Antibody mutations against an MJ1316 domain

An arginine on one of the target's strands sits amid the site studied here, flanked by loops and a helix that bears a histidine. The target is the MJ1316 RNA cyclic group end recognition domain-containing protein from Methanomicrobiales, and the binder is an antibody Fv. All structures and binding outcomes here are computed, not measured.

Target sequence: MRTSQALLLRYRHDPSFEFSRVLVTYVDRGAPGDLSSVGGGEIVRLGPGFFDVLREERAVTVPYHRIRRISYDGVVVWEKE

Starting design: VH: QVQLVQSGGGLVKPGGSLRLSCAASGFTFSRYYMSWIRQAPGKGLEWVSDIDLDGSKTEYADFVKGRLTISRDNVKNSMYLHMNSLRVEDTAVYYCARRDPSFDVWGQGTLVTVSA VL: EIVMTQSPGTLSLSPGETATLSCRASQMDEDYSLAWYQQRRGQAPRLLIYGTSGRFTDTPDRFRGSGSGTDFILTISRLEPEDFAVYYCQYETRTPTTFGQGTKLEIK

Backbone model:
Amino acid sequence: MRTSQALLLRYRHDPSFEFSRVLVTYVDRGAPGDLSSVGGGEIVRLGPGFFDVLREERAVTVPYHRIRRISYDGVVVWEKE
Amino acid sequence: QVQLVQSGGGLVKPGGSLRLSCAASGFTFSRYYMSWIRQAPGKGLEWVSDIDLDGSKTEYADFVKGRLTISRDNVKNSMYLHMNSLRVEDTAVYYCARRDPSFDVWGQGTLVTVSA
Amino acid sequence: EIVMTQSPGTLSLSPGETATLSCRASQMDEDYSLAWYQQRRGQAPRLLIYGTSGRFTDTPDRFRGSGSGTDFILTISRLEPEDFAVYYCQYETRTPTTFGQGTKLEIK
């Protein structure tokens, strides 16, 4: 299991965290700088190998390997090298 | 309180039909993928079907394709399993479950008995 | 399709002992999530462990999940009477997977 997946699952299910305070930045071709960010409140599924993001009333699938950075409460907790 | 309450089971003859219902409360139903899982008497758990947030994508185990149809009504906070052409081997307790992403909330189970 | 094999089929122990339950996937998938469920007699299953080792809400700390790749273990320390139940593992991948066939933990 990927470290990014495991970390997001912990933020989702560990009661000491509030998932809405998570921010995920990922590679998104066509976006400014080829990056997009999504808050935990817009993540609707943490699947195996991918997560689903609610964008304009539709679920869009993003693989975990596209994640560049995860922040919690404005603090970077994981970053891809 | 997060809860799934099931209804709609019963006894039917082979070839018959049933509709199982699963009513959700205590959470934003439209934000969760949902599933049906079944358990034949004395047997293990068997995944039946998944449905996405708005019902536009569904998946089924191979053994139920063409006979069972999953649907949801996000206005009524309810999920359904429409069962047709039932066979004796479909006899089981049917559970609805919420995905997040594992099956973190379960209904109480509804017995379906298919017997001549 | 990935087949999940649980062992032993039945495990007979006394309260206070430690149970070790095994779950094995027939093949590796890098993009997996492993879950454990408990089912007490006459009840619906409940989620115990998510993501191989994360304890779900209200899961006592005597339940510990571990493993990687294709081999996973649920350890239950200091068995309580309520722990005598059936345990299922599920190896989730991009395609829906089946549950293991279950391990029955029964009182000796």
């Amino acid at each position: 299991m990927r470290t990014s997946q495991a970390l997001l699952l912990r933020y989702r299910h560990d009661p000491s965290f509030e998932f809405s305070r998570v921010l995920v930045t990922y590679v998104d071709r066509g976006a400014p700088g080829d990056l997009s960010s999504v808050g935990g409140g817009e993540i609707v599924r943490l699947g195996p190998g991918f997560f689903d993001v609610l964008r304009e009333e539709r679920a869009v699938t993003v693989p975990y390997h596209r994640i560049r950075r995860i922040s919690y409460d404005g603090v970077v907790v994981w970053e891809k090298e | 309180q997060v809860q799934l309450v099931q209804s709609g089971g019963g006894l039917v003859k082979p070839g018959g039909s049933l509709r199982l219902s699963c009513a959700a409360s205590g959470f934003t139903f439209s934000r969760y993928y949902m599933s049906w899982i079944r358990q034949a008497p004395g047997k293990g758990l068997e995944w039946v079907s998944d449905i996405d947030l708005d019902g536009s994508k569904t998946e089924y185990a191979d053994f139920v394709k063409g006979r069972l149809t999953i649907s949801r009504d996000n206005v009524k906070n309810s999920m359904y399993l429409h069962m047709n052409s039932l066979r004796v081997e479909d006899t089981a307790v049917y559970y609805c479950a919420r995905r997040d992403p594992s099956f973190d909330v379960w209904g109480q189970g509804t017995l379906v008995t298919v017997s001549a | 399709e990935i087949v999940m094999t649980q062992s032993p089929g039945t495990l007979s122990l006394s309260p206070g002992e430690t149970a070790t339950l095994s779950c094995r996937a027939s093949q590796m998938d890098e993009d997996y999530s492993l879950a454990w469920y408990q089912q007490r007699r006459g009840q619906a299953p409940r989620l115990l462990i998510y993501g191989t080792s994360g304890r779900f809400t209200d899961t006592p700390d005597r339940f510990r999940g571990s493993g990687s790749g294709t081999d996973f273990i649920l350890t239950i320390s200091r068995l309580e009477p309520e722990d005598f139940a059936v345990y299922y593992c599920q190896y989730e991948t991009r395609t829906p997977t089946t549950f293991g066939q279950g391990t029955k933990l029964e009182i000796k």

Numbering is sequential along each chain, and binder residues are marked heavy or light. Each variant is compared with the baseline, the best design so far.

1. Problem: How does tryptophan in place of heavy Asp100 look for binding? Solution: Very poor; predicted binding deteriorates sharply. In CDR-H3, the aspartate forms a salt bridge with target Arg12 and meets target His13 through side chain and backbone. The variant finds no reliable pose, plausibly because a bulky, neutral ring cannot replace that charge pair.

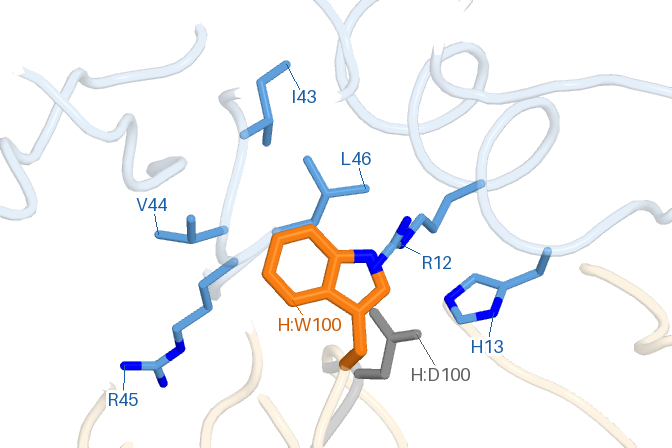
Tryptophan (orange) in place of heavy Asp100 (gray), with target residues including Arg12 and His13 (blue). These views use one predicted model apiece and draw its polar contacts as dashes; the discussion ignores those that don't recur across predictions.

2. Problem: Would one anticipate weaker predicted binding with asparagine in place of light Ser33? Solution: No; better binding is predicted, and this becomes the baseline. Both CDR-L1 side chains only graze target Gln5 and Pro48, which explains little. Heavy Pro101 gains contact with target His13, so the benefit may be indirect.

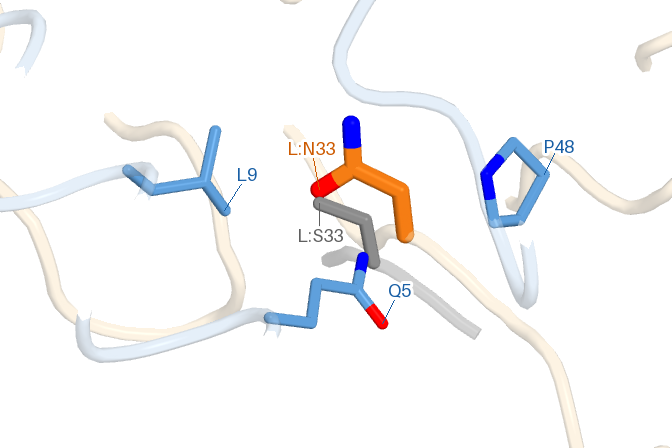
Asparagine in place of light Ser33, with target Gln5, Leu9 and Pro48.

3. Problem: Can I order glutamine in place of heavy Asp54, methionine in place of heavy Arg99, tyrosine in place of light Asp31 and asparagine in place of light Tyr50 without worrying about losing predicted binding? Solution: No, predicted binding drops steeply. Two salt bridges vanish: heavy Asp54 to target Arg58, and light Asp31 to target Arg2. Light Asn50 hydrogen-bonds to target His13 but abandons target Leu9, while heavy Met99 only brushes target Arg45. The lost charge pairs are plausible causes, though no mutation is isolated.

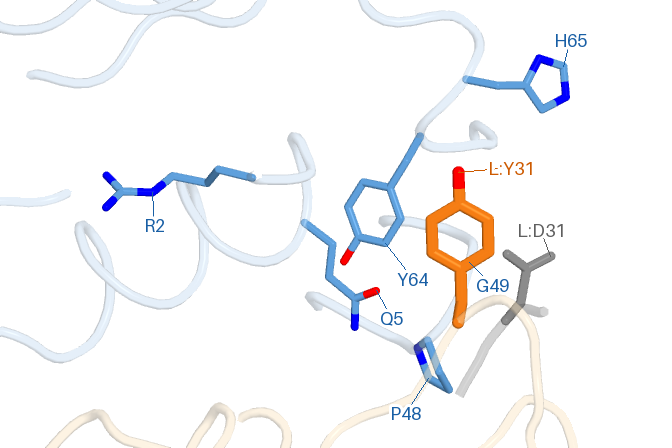
Tyrosine in place of light Asp31, with target Arg2, Pro48 and Gly49.

4. Problem: Is histidine in place of heavy Pro101 likely to make the binder stickier? Solution: No, it is predicted to be far less sticky. Histidine keeps proline's contacts with target Leu9 and His13, adding a hydrogen bond to the latter and contact with target Leu46. These gains do not explain the result; the larger ring may strain CDR-H3.

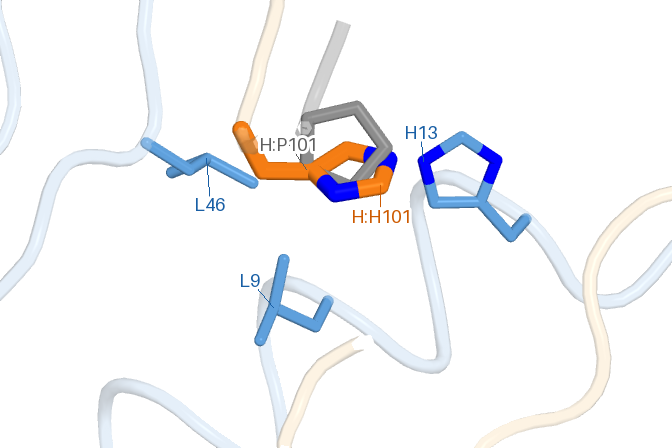
Histidine in place of heavy Pro101, with target Leu9, His13 and Leu46.

5. Problem: How does valine in place of heavy Arg31 look? Solution: Very poor, with much weaker predicted binding. The CDR-H1 arginine hydrogen-bonds to the backbone of target Gly41 and lies against target Leu54. Valine touches target Val44 instead, and heavy Pro101 loses target His13. Arginine's reach and polar tip probably matter here.

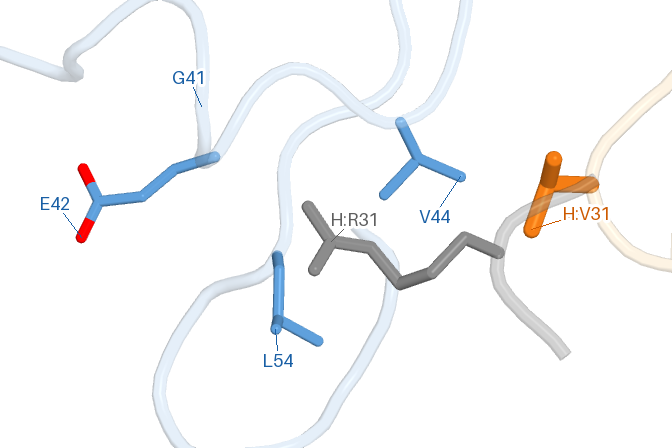
Valine in place of heavy Arg31, with target Gly41, Val44 and Leu54.

6. Problem: Would one anticipate weaker predicted binding with glutamate in place of heavy Ser56, threonine in place of heavy Asp100, glycine in place of light Tyr50 and alanine in place of light Thr93? Solution: Yes, binding is predicted to be far weaker. No dependable pose emerges. The serine and the original threonine had only marginal contacts, so suspicion falls on removing the salt bridge to target Arg12 and the ring covering target Leu9 and His13.

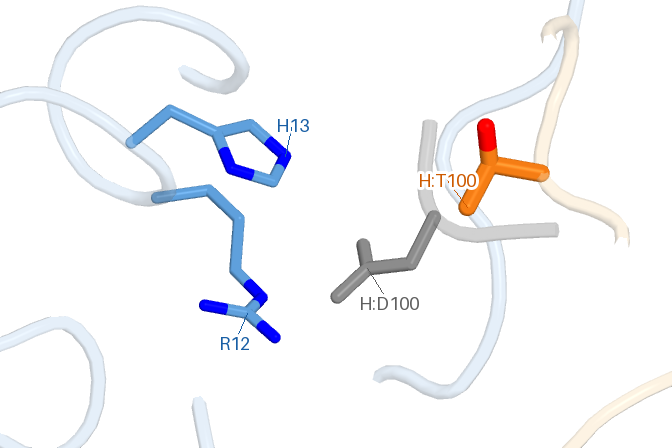
Threonine in place of heavy Asp100, overlaid on the earlier pose, with target Arg12 and His13.

7. Problem: Can I safely order serine in place of heavy Arg31, phenylalanine in place of heavy Arg99, tryptophan in place of light Tyr50 and arginine in place of light Phe56? Solution: No, binding is expected to fall greatly. The binder shifts: heavy Ser31 meets target Arg45, heavy Phe99 meets target Gly47 and Pro48, and light Trp50 adds target Arg10. Meanwhile, light position 56 leaves target His13, and heavy Asp100 loses its salt bridge to target Arg12. The new contacts apparently cannot compensate.

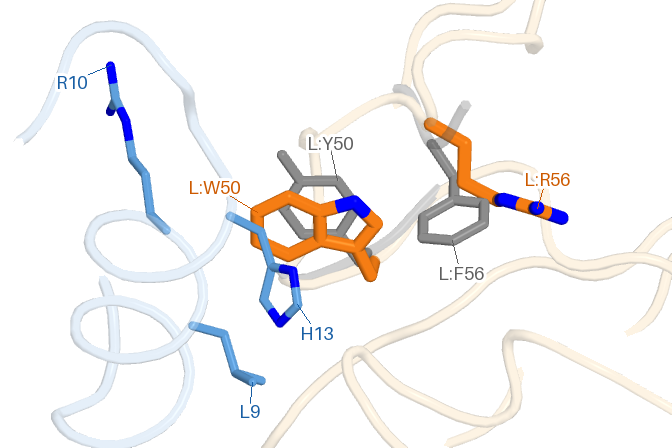
Tryptophan in place of light Tyr50 and arginine in place of light Phe56, with the old binder overlaid on the new pose, beside target Leu9, Arg10 and His13.

8. Problem: Is glutamate in place of heavy Asp100 likely to make the binder stickier? Solution: No, the prediction is less sticky. Glutamate retains the salt bridge to target Arg12 and engages target His13, but heavy Pro101 loses that histidine. Charge alone seems insufficient; the extra methylene may displace the loop.

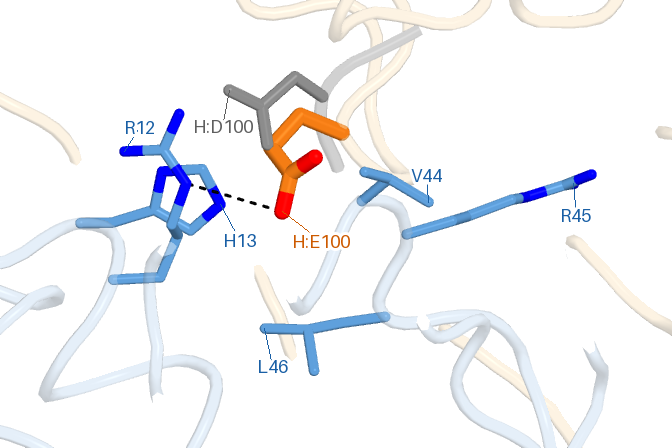
Glutamate in place of heavy Asp100, with target Arg12 and His13.

9. Problem: How does leucine in place of heavy Arg99 look? Solution: Promising: predicted binding improves, giving a new baseline. The CDR-H3 arginine held a positive charge close to target Arg45. Leucine nestles against that residue instead, probably exchanging repulsion for nonpolar contact.

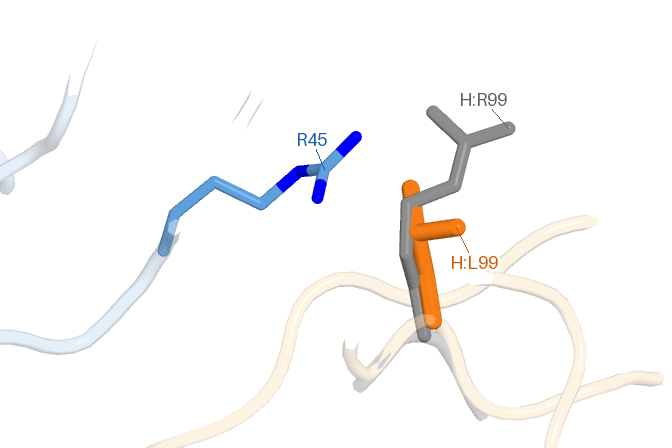
Leucine in place of heavy Arg99, with target Arg45.

10. Problem: Would one anticipate weaker predicted binding with histidine in place of heavy Arg31, tyrosine in place of heavy Leu99, isoleucine in place of light Asp31 and aspartate in place of light Thr93? Solution: Yes, binding is expected to be much weaker. The variant has no trustworthy pose. It replaces the partners of target Leu54, Arg45 and Arg2, and puts a charge near target Pro48; any of these changes could contribute.

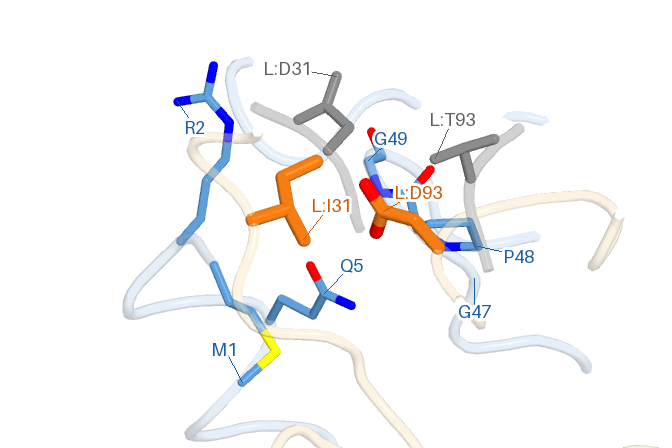
Isoleucine in place of light Asp31 and aspartate in place of light Thr93, overlaid on the earlier pose, with target Arg2, Pro48 and Gly49.

11. Problem: Can I order isoleucine in place of heavy Pro101 without risking predicted binding? Solution: No, a large drop is predicted. Isoleucine still touches target Leu9 and His13, but the backbone hydrogen bond to target Arg45 disappears. Heavy Asp100 also loses its hydrogen bond to target His13, and light Tyr32 leaves target Met1. As with histidine, extra bulk may unsettle the interface.

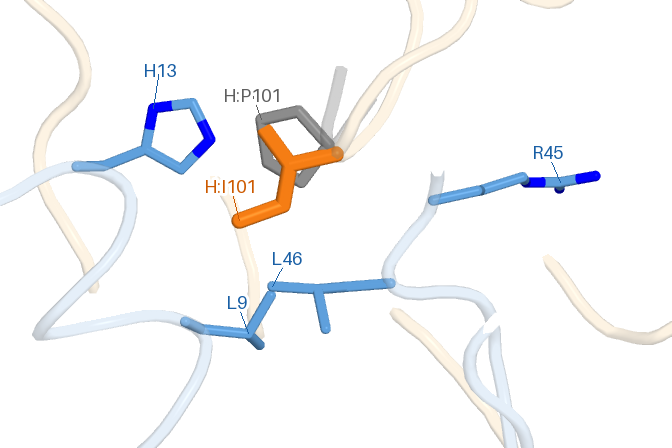
Isoleucine in place of heavy Pro101, with target Leu9, His13 and Arg45.

12. Problem: Is the binder likely to be stickier with phenylalanine in place of heavy Tyr33, serine in place of heavy Pro101, tryptophan in place of light Tyr32 and aspartate in place of light Phe56? Solution: No, it is modelled as less sticky. Heavy Phe33 stays against target Arg45 but lacks the hydroxyl that bonded to target Asp52. Heavy Ser101 trades proline's contacts for a hydrogen bond to target His13. Light Trp32 still covers target Met1, and light Asp56 makes no lasting contact. The individual effects cannot be separated.

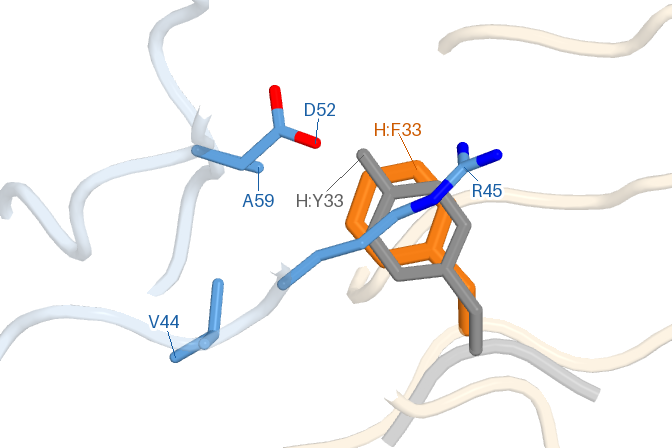
Phenylalanine in place of heavy Tyr33, with target Arg45, Asp52 and Ala59.

13. Problem: How does leucine in place of heavy Tyr33 look? Solution: Poor; computed binding deteriorates. Leucine preserves this CDR-H1 position's contact with target Arg45 but cannot hydrogen-bond to target Asp52. Heavy Asp54 also loses its salt bridge to target Arg58. Nonpolar contact alone seems inadequate here.

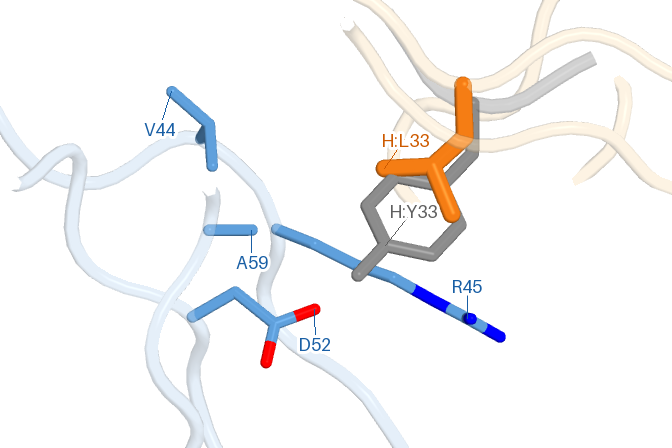
Leucine in place of heavy Tyr33, with target Arg45 and Asp52.

14. Problem: Would one anticipate weaker predicted binding with histidine in place of heavy Tyr33, serine in place of heavy Pro101, valine in place of light Thr52 and serine in place of light Pro96? Solution: No; better binding is expected, and all four mutations enter the baseline. Heavy His33 keeps both the contact with target Arg45 and the hydrogen bond to target Asp52. Heavy Ser101 bonds to target His13 and touches target Leu46, while the light mutations make little or no contact. The gain comes despite losing heavy Asp54's salt bridge and heavy Asp100's bond to target His13, and no single mutation can be credited.

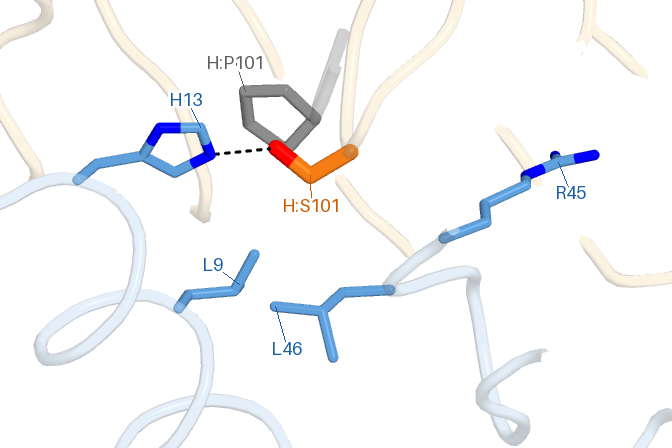
Serine in place of heavy Pro101, with target Leu9, His13 and Leu46.

15. Problem: Can I order tryptophan in place of heavy Leu53 without losing predicted binding? Solution: No, binding is expected to drop. The CDR-H2 leucine rests on target Val44 and Ala59; tryptophan exchanges the valine for target Leu54. Despite gains at target Arg12 and His13, heavy His33 loses its bond to target Asp52 and light Tyr32 leaves target Met1. The larger ring may push its neighbours out of position.

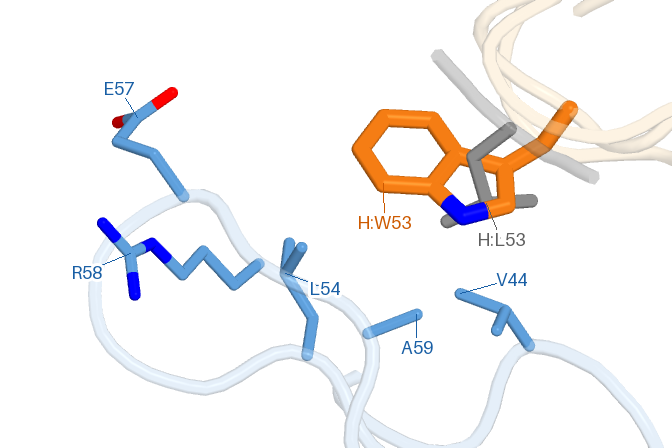
Tryptophan in place of heavy Leu53, with target Val44, Leu54 and Ala59.

Variant 14 is the best design, with a confidently modelled interface and far better predicted binding than the start. It carries heavy His33, Leu99 and Ser101, and light Asn33, Val52 and Ser96.

Final design: VH: QVQLVQSGGGLVKPGGSLRLSCAASGFTFSRYHMSWIRQAPGKGLEWVSDIDLDGSKTEYADFVKGRLTISRDNVKNSMYLHMNSLRVEDTAVYYCARLDSSFDVWGQGTLVTVSA VL: EIVMTQSPGTLSLSPGETATLSCRASQMDEDYNLAWYQQRRGQAPRLLIYGVSGRFTDTPDRFRGSGSGTDFILTISRLEPEDFAVYYCQYETRTSTTFGQGTKLEIK

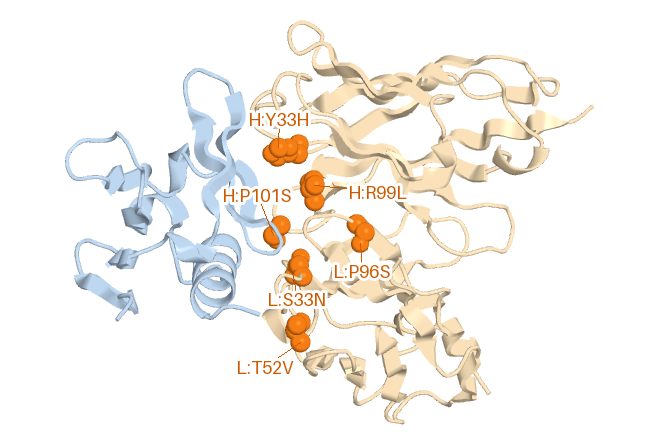
The final complex, with the target pale blue, the binder pale orange and side chains differing from the start as orange spheres.

The predictions favor acidic partners for the target's arginines: heavy Asp100 for target Arg12, light Asp31 for target Arg2 and light Glu92 for target Arg45, though only the first is tested alone. They also favor leucine at heavy 99 against target Arg45, a ring at heavy 33 that can hydrogen-bond to target Asp52, and arginine at heavy 31 reaching target Gly41. Light Tyr50 and Phe56 cover the target's helix around His13, but their value is less certain because they change only in combinations. Heavy 101 seems to need a small residue, and heavy 53 a moderately sized nonpolar one. The predictions disfavor extra bulk at heavy 53, 100 or 101, and a positive charge at heavy 99.